The target is a DUF4288 domain-containing protein from Gammaproteobacteria.

Target sequence: MFWVIDTKVKVLPQSSLPQDGSTFYFGRSIVPDESRENAVARLTATLEEDFMLVEEVSRVATYDSQQWDTEADEDYETKESYEEARQTGGIVFGCFASELSMED

Starting minibinder sequence: SVEGLSEAEKLLLSFKVLQPEIKEAEEKAKTAEDYRGLLEYYTAGIFYYLDKIKKAKDPEVKRVYKRIIAFLIRRWLYVFFRLKALLAQ

Structure prediction before any mutation:
């Protein structure tokens, strides 16, 4: 089972992630897991290893190719992230955008 | 036809050609040094396109740059956590 998890993440200065001066990043990740709660916990723990703190989980849904194979999801590359998660068996950090890169 | 493509459309086509090349480089990576090299490459790309966004005037071109940056951050995270797993063995 594959979970699509949308997050608001606070990236602390100690993180290795290349930073543009933003505090918050908005991500959509794919997590292969049997449990919704375990999927969220694993994603959260993985990001926290590098000082990326999940402030908010705005959506948790199961991946369904009929719902996620649309033009809107093309910008998020959700289908591509699902295929990678299926092939690797691991967490895939799909779209991960800083608040500054999302501004006009 | 190609003569009808906007600047944004041309950029998007170039990006779609680049994606499989990046994935191939990741498939060939085996060592911690290989992974560190990929991280450096992605980091340089992220900052390059952040600078391009600042200079872009066309909103559609900015949108493509945002997609490229998001893709590079995704690849950076993927490789970074693979590197951490490798070093923990």
């Amino acid at each position: 089972m594959f979970w699509v998890i949308d997050t608001k993440v606070k990236v602390l200065p100690q993180s290795s992630l290349p930073q543009d001066g933003s505090t918050f990043y908005f991500g959509r990740s794919i997590v292969p897991d049997e449990s919704r709660e375990n999927a969220v916990a694993r994603l959260t723990a993985t990001l926290e290893e590098d000082f990326m703190l999940v402030e908010e989980v705005s959506r948790v849904a199961t991946y369904d190719s009929q719902q996620w194979d649309t033009e809107a999801d093309e910008d998020y590359e959700t289908k591509e992230s699902y295929e990678e998660a299926r092939q690797t068996g691991g967490i895939v950090f799909g779209c991960f955008a800083s608040e500054l890169s999302m501004e006009d | 036809s190609v003569e009808g493509l906007s600047e944004a459309e041309k950029l998007l086509l170039s990006f779609k050609v680049l994606q499989p090349e990046i994935k191939e480089a990741e498939e060939k990576a085996k060592t911690a040094e290989d992974y560190r090299g990929l991280l450096e490459y992605y980091t340089a790309g992220i900052f390059y396109y952040l600078d391009k966004i600042k200079k872009a005037k066309d909103p559609e071109v900015k949108r493509v740059y945002k997609r490229i940056i998001a893709f590079l951050i995704r690849r950076w995270l993927y490789v970074f956590f693979r590197l951490k797993a490798l070093l923990a063995q």

All structures and outcomes here are computed predictions, untested by experiment.

The first mutant carries T43L, and its modelled interface deteriorates sharply against the starting design, the initial baseline. Either side chain at this helix 2 position rests on target Pro18, but binder Phe47 loses its contact with that proline, perhaps crowded out by the larger leucine.

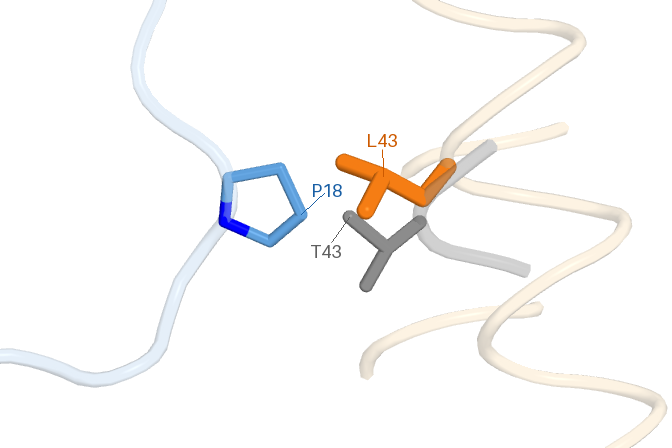
T43L beside target Pro18, with the old side chain gray, the new one orange and the target blue. In every panel, a dashed line is a polar contact in that particular model; the text counts only contacts that most of the models share.

With F81V, in helix 3, predicted affinity decreases greatly. Binder Phe81 spans target Thr46, Met52 and Phe93, whereas valine reaches only Phe93, probably leaving this largely nonpolar patch underfilled.

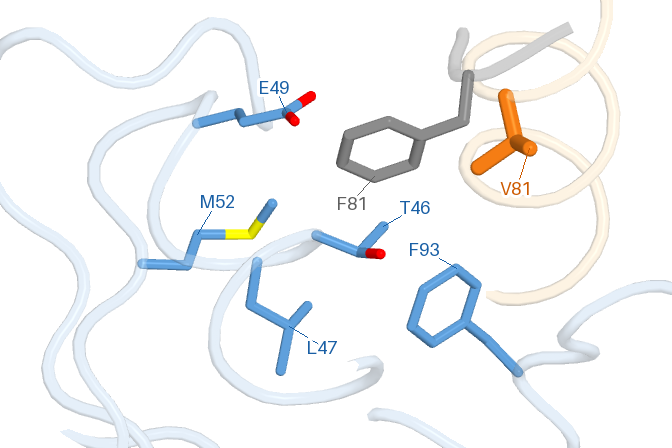
F81V with target Thr46, Met52 and Phe93.

The predicted effect of L50Y+K62E is neutral. In helix 2, Tyr50 keeps leucine's contact with target Asp20 and adds a hydrogen bond to the target Pro18 backbone. In helix 3, Glu62 gives up lysine's faint contact with target Asp104, and binder Arg67 stops packing against target Asp75. Gains and losses may cancel, and neither edit is kept.

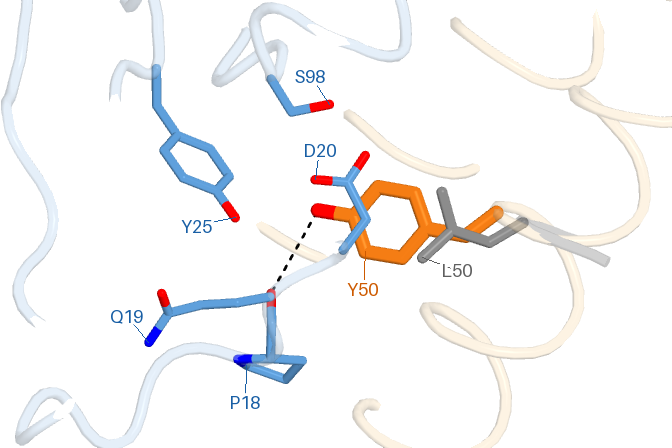
L50Y with target Pro18, Gln19 and Asp20.

F81I is predicted to destabilize the complex strongly. Like valine, isoleucine retains target Phe93 but loses Thr46 and Met52, suggesting that hydrophobicity cannot replace the ring's reach.

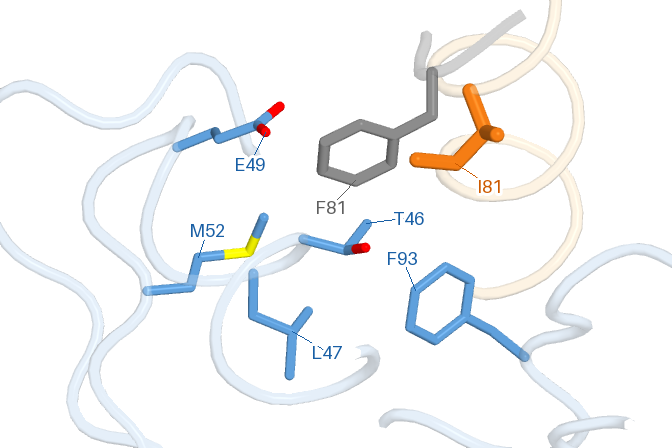
F81I with target Thr46, Met52 and Phe93.

Predicted affinity decreases with F81M, though less steeply. Methionine holds target Thr46 and Phe93 but misses Met52, so its longer, flexible chain seems a partial substitute for the ring. Elsewhere, binder Ala70 meets target Cys95, while binder Arg74 loses its packing against target Glu77.

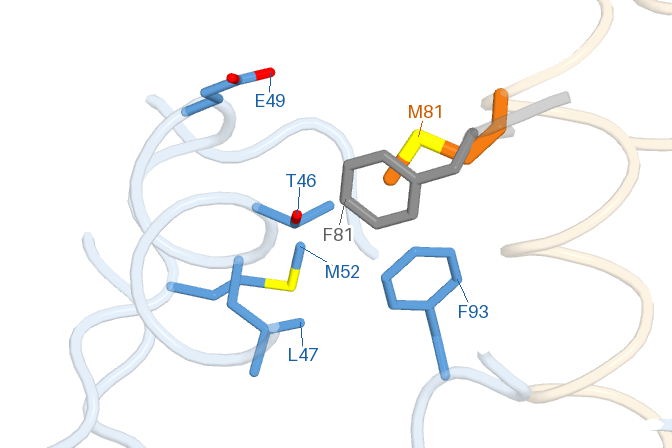
F81M with target Thr46, Met52 and Phe93.

In the Q19Y+F47I mutant, the modelled interface deteriorates. Tyr19, in helix 1, only grazes target Glu77 and Glu80, much as glutamine grazes Glu77. Binder Ile47 loses phenylalanine's contact with target Pro18, the likelier cause, although the edits are not tested apart.

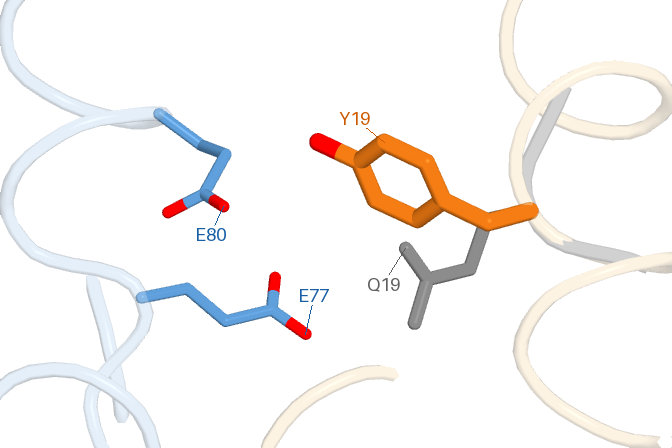
Q19Y with target Glu77 and Glu80.

L77V leaves predicted affinity about the same and is not kept. This helix 3 position retains target Phe93 and Phe96 but releases Leu17 and Met52, and binder Arg75 loses its salt bridge to target Glu84. The contacts do not explain why these losses are tolerated.

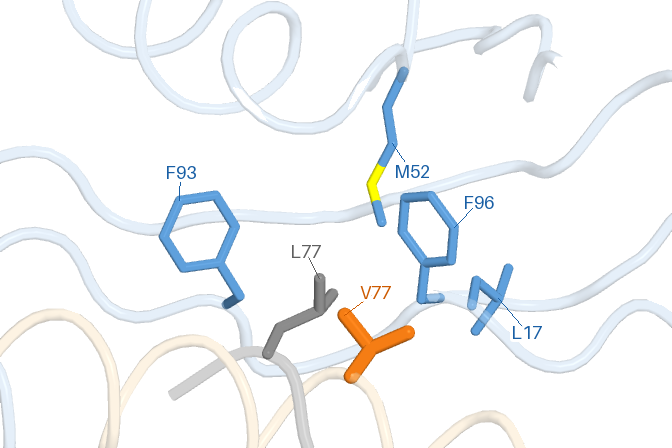
L77V with target Leu17, Met52, Phe93 and Phe96.

For T43F+L50K, the predicted effect is strongly negative. The original residues lie against target Pro18 and Asp20, respectively, but the mutant cannot be placed reliably on the target, so its contacts are unknown. Excess bulk at binder position 43 would fit the T43L result, though the lysine may contribute.

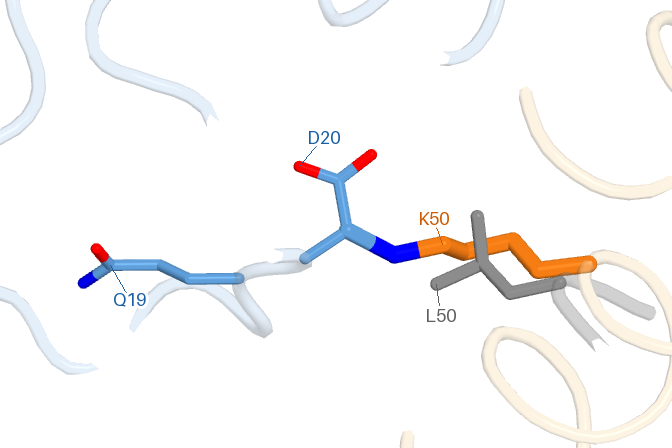
L50K with target Gln19 and Asp20.

The modelled interface deteriorates markedly with W76Y+L77M, both in helix 3. Tyr76 preserves tryptophan's packing against target Ser16, Leu17 and Pro18 and adds hydrogen bonding to Ser16. Binder Met77 keeps target Met52 and Phe93 but loses Leu17 and Phe96, and binder Arg67 no longer packs against target Asp75. Since L77V tolerates comparable losses, the smaller ring at position 76 may matter, but the contacts do not settle this.

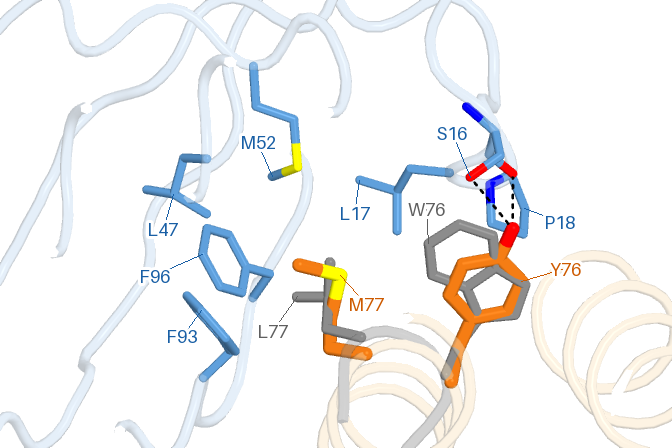
W76Y+L77M with target Ser16, Leu17, Pro18, Met52, Phe93 and Phe96.

I69Y is predicted to stabilize the complex and becomes the baseline. Isoleucine at this helix 3 position has no persistent target contact, whereas tyrosine lies against target Ala97 and Ser101 and hydrogen-bonds to Ser98. A ring tipped with a hydroxyl appears well suited to these small, partly polar residues. Among other shifts, binder Gln19 gains a hydrogen bond to target Glu77, and binder Lys66 a salt bridge to target Asp104.

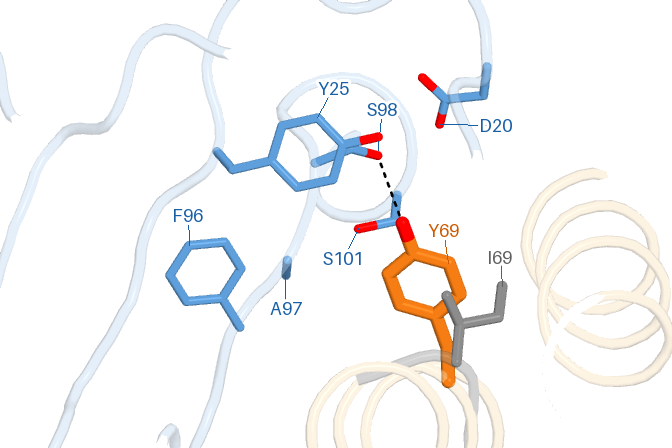
I69Y with target Ala97, Ser98 and Ser101.

On this baseline, K62H+R63Y has a negative predicted effect. Binder position 62 stays marginal, but its helix 3 neighbor Tyr63 loses arginine's packing and salt bridge with target Asp75. Removing a positive charge beside this acidic stretch probably outweighs a new salt bridge from binder Lys23 to target Glu80.

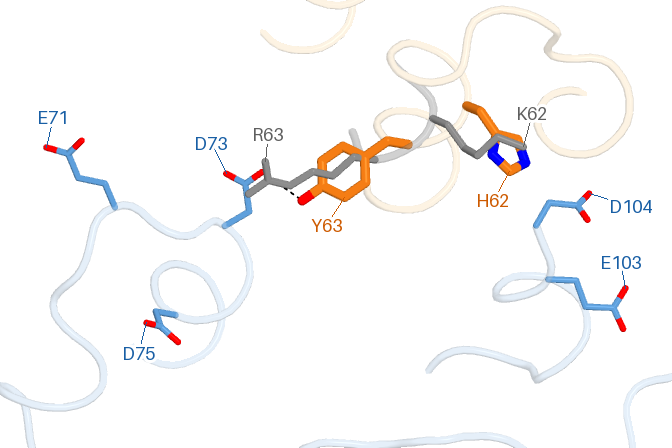
K62H+R63Y with target Glu71, Asp75, Glu103 and Asp104.

Predicted affinity decreases with K62R+L77W. Binder Arg62 remains peripheral, and Trp77 touches the same target residues as leucine: Leu17, Met52, Phe93 and Phe96. Binder Gln19 and Arg67, however, lose their polar links to target Glu77, possibly because the bulky indole shifts the binder.

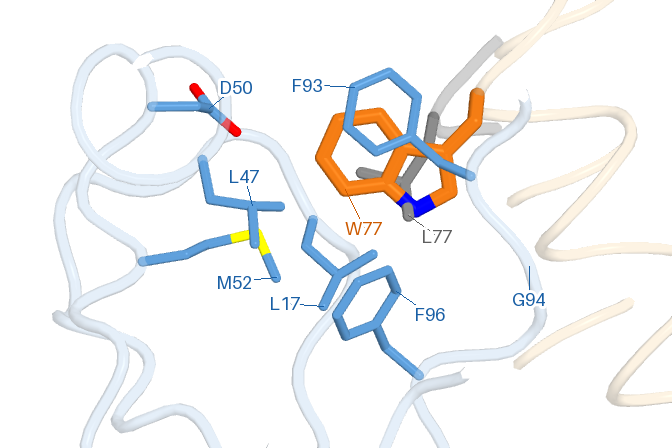
L77W with target Leu17, Met52, Phe93 and Phe96.

With K66R+I73F, the modelled interface improves, and both helix 3 edits join the baseline. Arg66 trades lysine's salt bridge with target Asp104 for packing against Met102 and hydrogen bonds to the target backbone at Ser101, Met102 and Glu103. Binder Phe73 keeps target Leu17 and Phe96 and adds Pro18 and Tyr25. Arginine's multiple donors plausibly suit exposed backbone, and the ring covers more nonpolar surface, but neither edit can be credited alone.

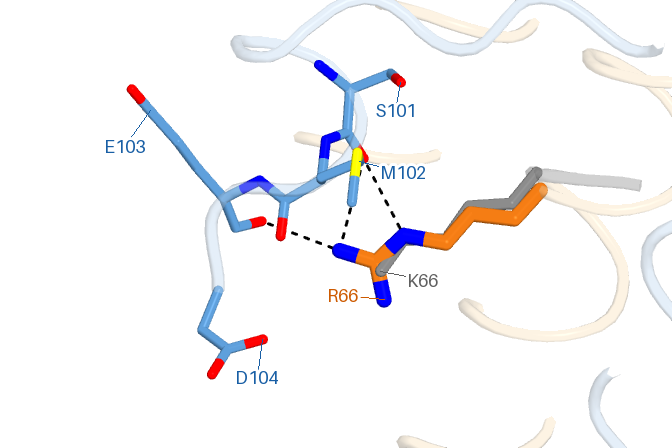
K66R with target Ser101, Met102, Glu103 and Asp104.

Predicted affinity increases with L50F+L77F, and this mutant becomes the baseline. Binder Phe50 adds target Leu100 to leucine's contacts with Asp20 and Ser101. Binder Phe77 retains target Leu17, Met52 and Phe93 while exchanging Phe96 for Gly94. Binder Lys54 now hydrogen-bonds to the target backbone at Leu100 and Glu103, and binder Arg67 pairs with target Glu80, although a few other contacts lapse. Either ring, or both, may seat the helices more favorably.

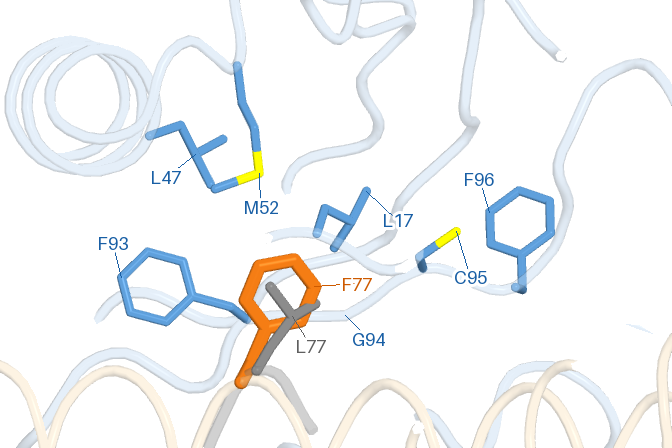
L77F with target Leu17, Met52, Phe93 and Gly94.

F50L+F77W is predicted to destabilize the complex severely. Binder Leu50 loses target Leu100, and the hydrogen bonds from binder Lys54 to the target backbone disappear. Binder Trp77 reaches target Phe96 and hydrogen-bonds to the Gly94 backbone, apparently without compensating. Tryptophan may be too large here, though both mutants containing it carry another edit.

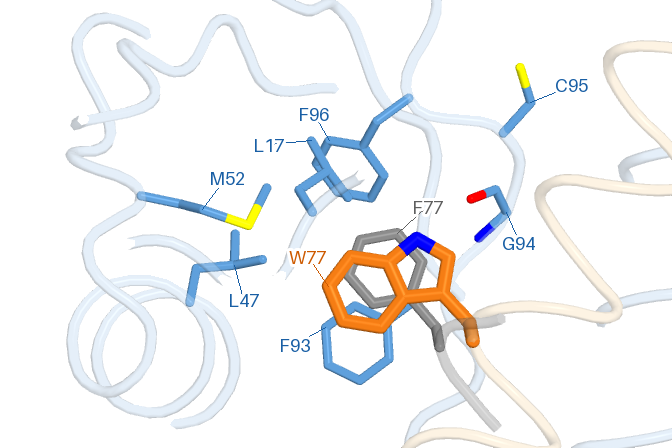
F77W with target Leu17, Met52, Phe93, Gly94 and Phe96.

The predicted effect of F50S+R63A is negative. Binder Ser50 loses target Leu100 and only brushes Asp20 and Ser101, and binder Lys54 again loses its backbone partners. Binder Ala63 forfeits arginine's packing and its salt bridges to target Glu74 and Asp75. Reduced packing and lost charge pairing could both contribute.

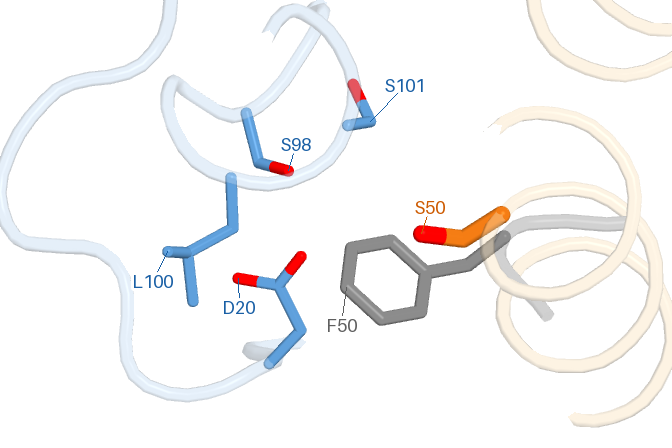
F50S with target Asp20, Leu100 and Ser101.

With Y69R+F73S, predicted affinity decreases sharply. Binder Arg69 merely skims target Ser101, losing tyrosine's packing against Phe96 and Ala97 and its hydrogen bond to Ser98. Binder Ser73 keeps target Cys95 but loses Leu17 and Pro18. Removing both rings probably hollows out the middle of the interface.

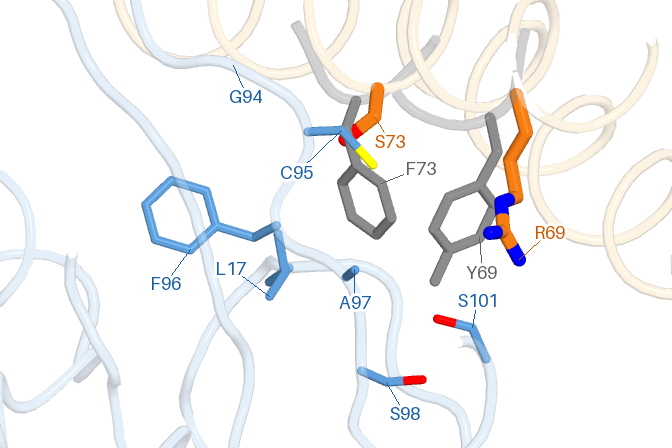
Y69R+F73S with target Leu17, Cys95, Phe96, Ala97, Ser98 and Ser101.

The best design overall is L50F+K66R+I69Y+I73F+L77F, whose interface is modelled with confidence and improves greatly on the start.

Final sequence: SVEGLSEAEKLLLSFKVLQPEIKEAEEKAKTAEDYRGLLEYYTAGIFYYFDKIKKAKDPEVKRVYRRIYAFLFRRWFYVFFRLKALLAQ

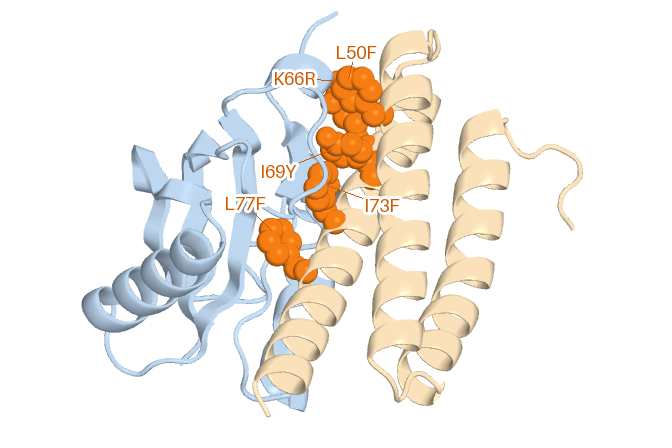
The final complex, with the target pale blue, the binder pale orange and the side chains that differ from the start as orange spheres.

The predictions favor an aromatic face along binder helix 3. Tyr69, the only gain traced to a single edit, supplies packing and a hydrogen bond around target Ser98. Binder Phe73 and Trp76 cover target Leu17 and Pro18, while binder Phe77 and Phe81 meet the patch around target Phe93. On helix 2, the models favor a small Thr43 and a ring at position 47 beside target Pro18, with Phe50 reaching target Leu100. Around this core they favor positive side chains: binder Arg63, Arg67, Arg74, Arg75 and Lys84 pair with target carboxylates, and binder Lys54 and Arg66 bond to the backbone near the target's C terminus.

The predictions most clearly disfavor bulk at binder position 43 and aliphatic replacements for Phe81, especially β-branched ones. Less certainly, because the evidence comes from paired edits, they disfavor tryptophan at position 77, tyrosine at 76, loss of the charge at 63, and loss of the rings at 47, 50, 69 and 73.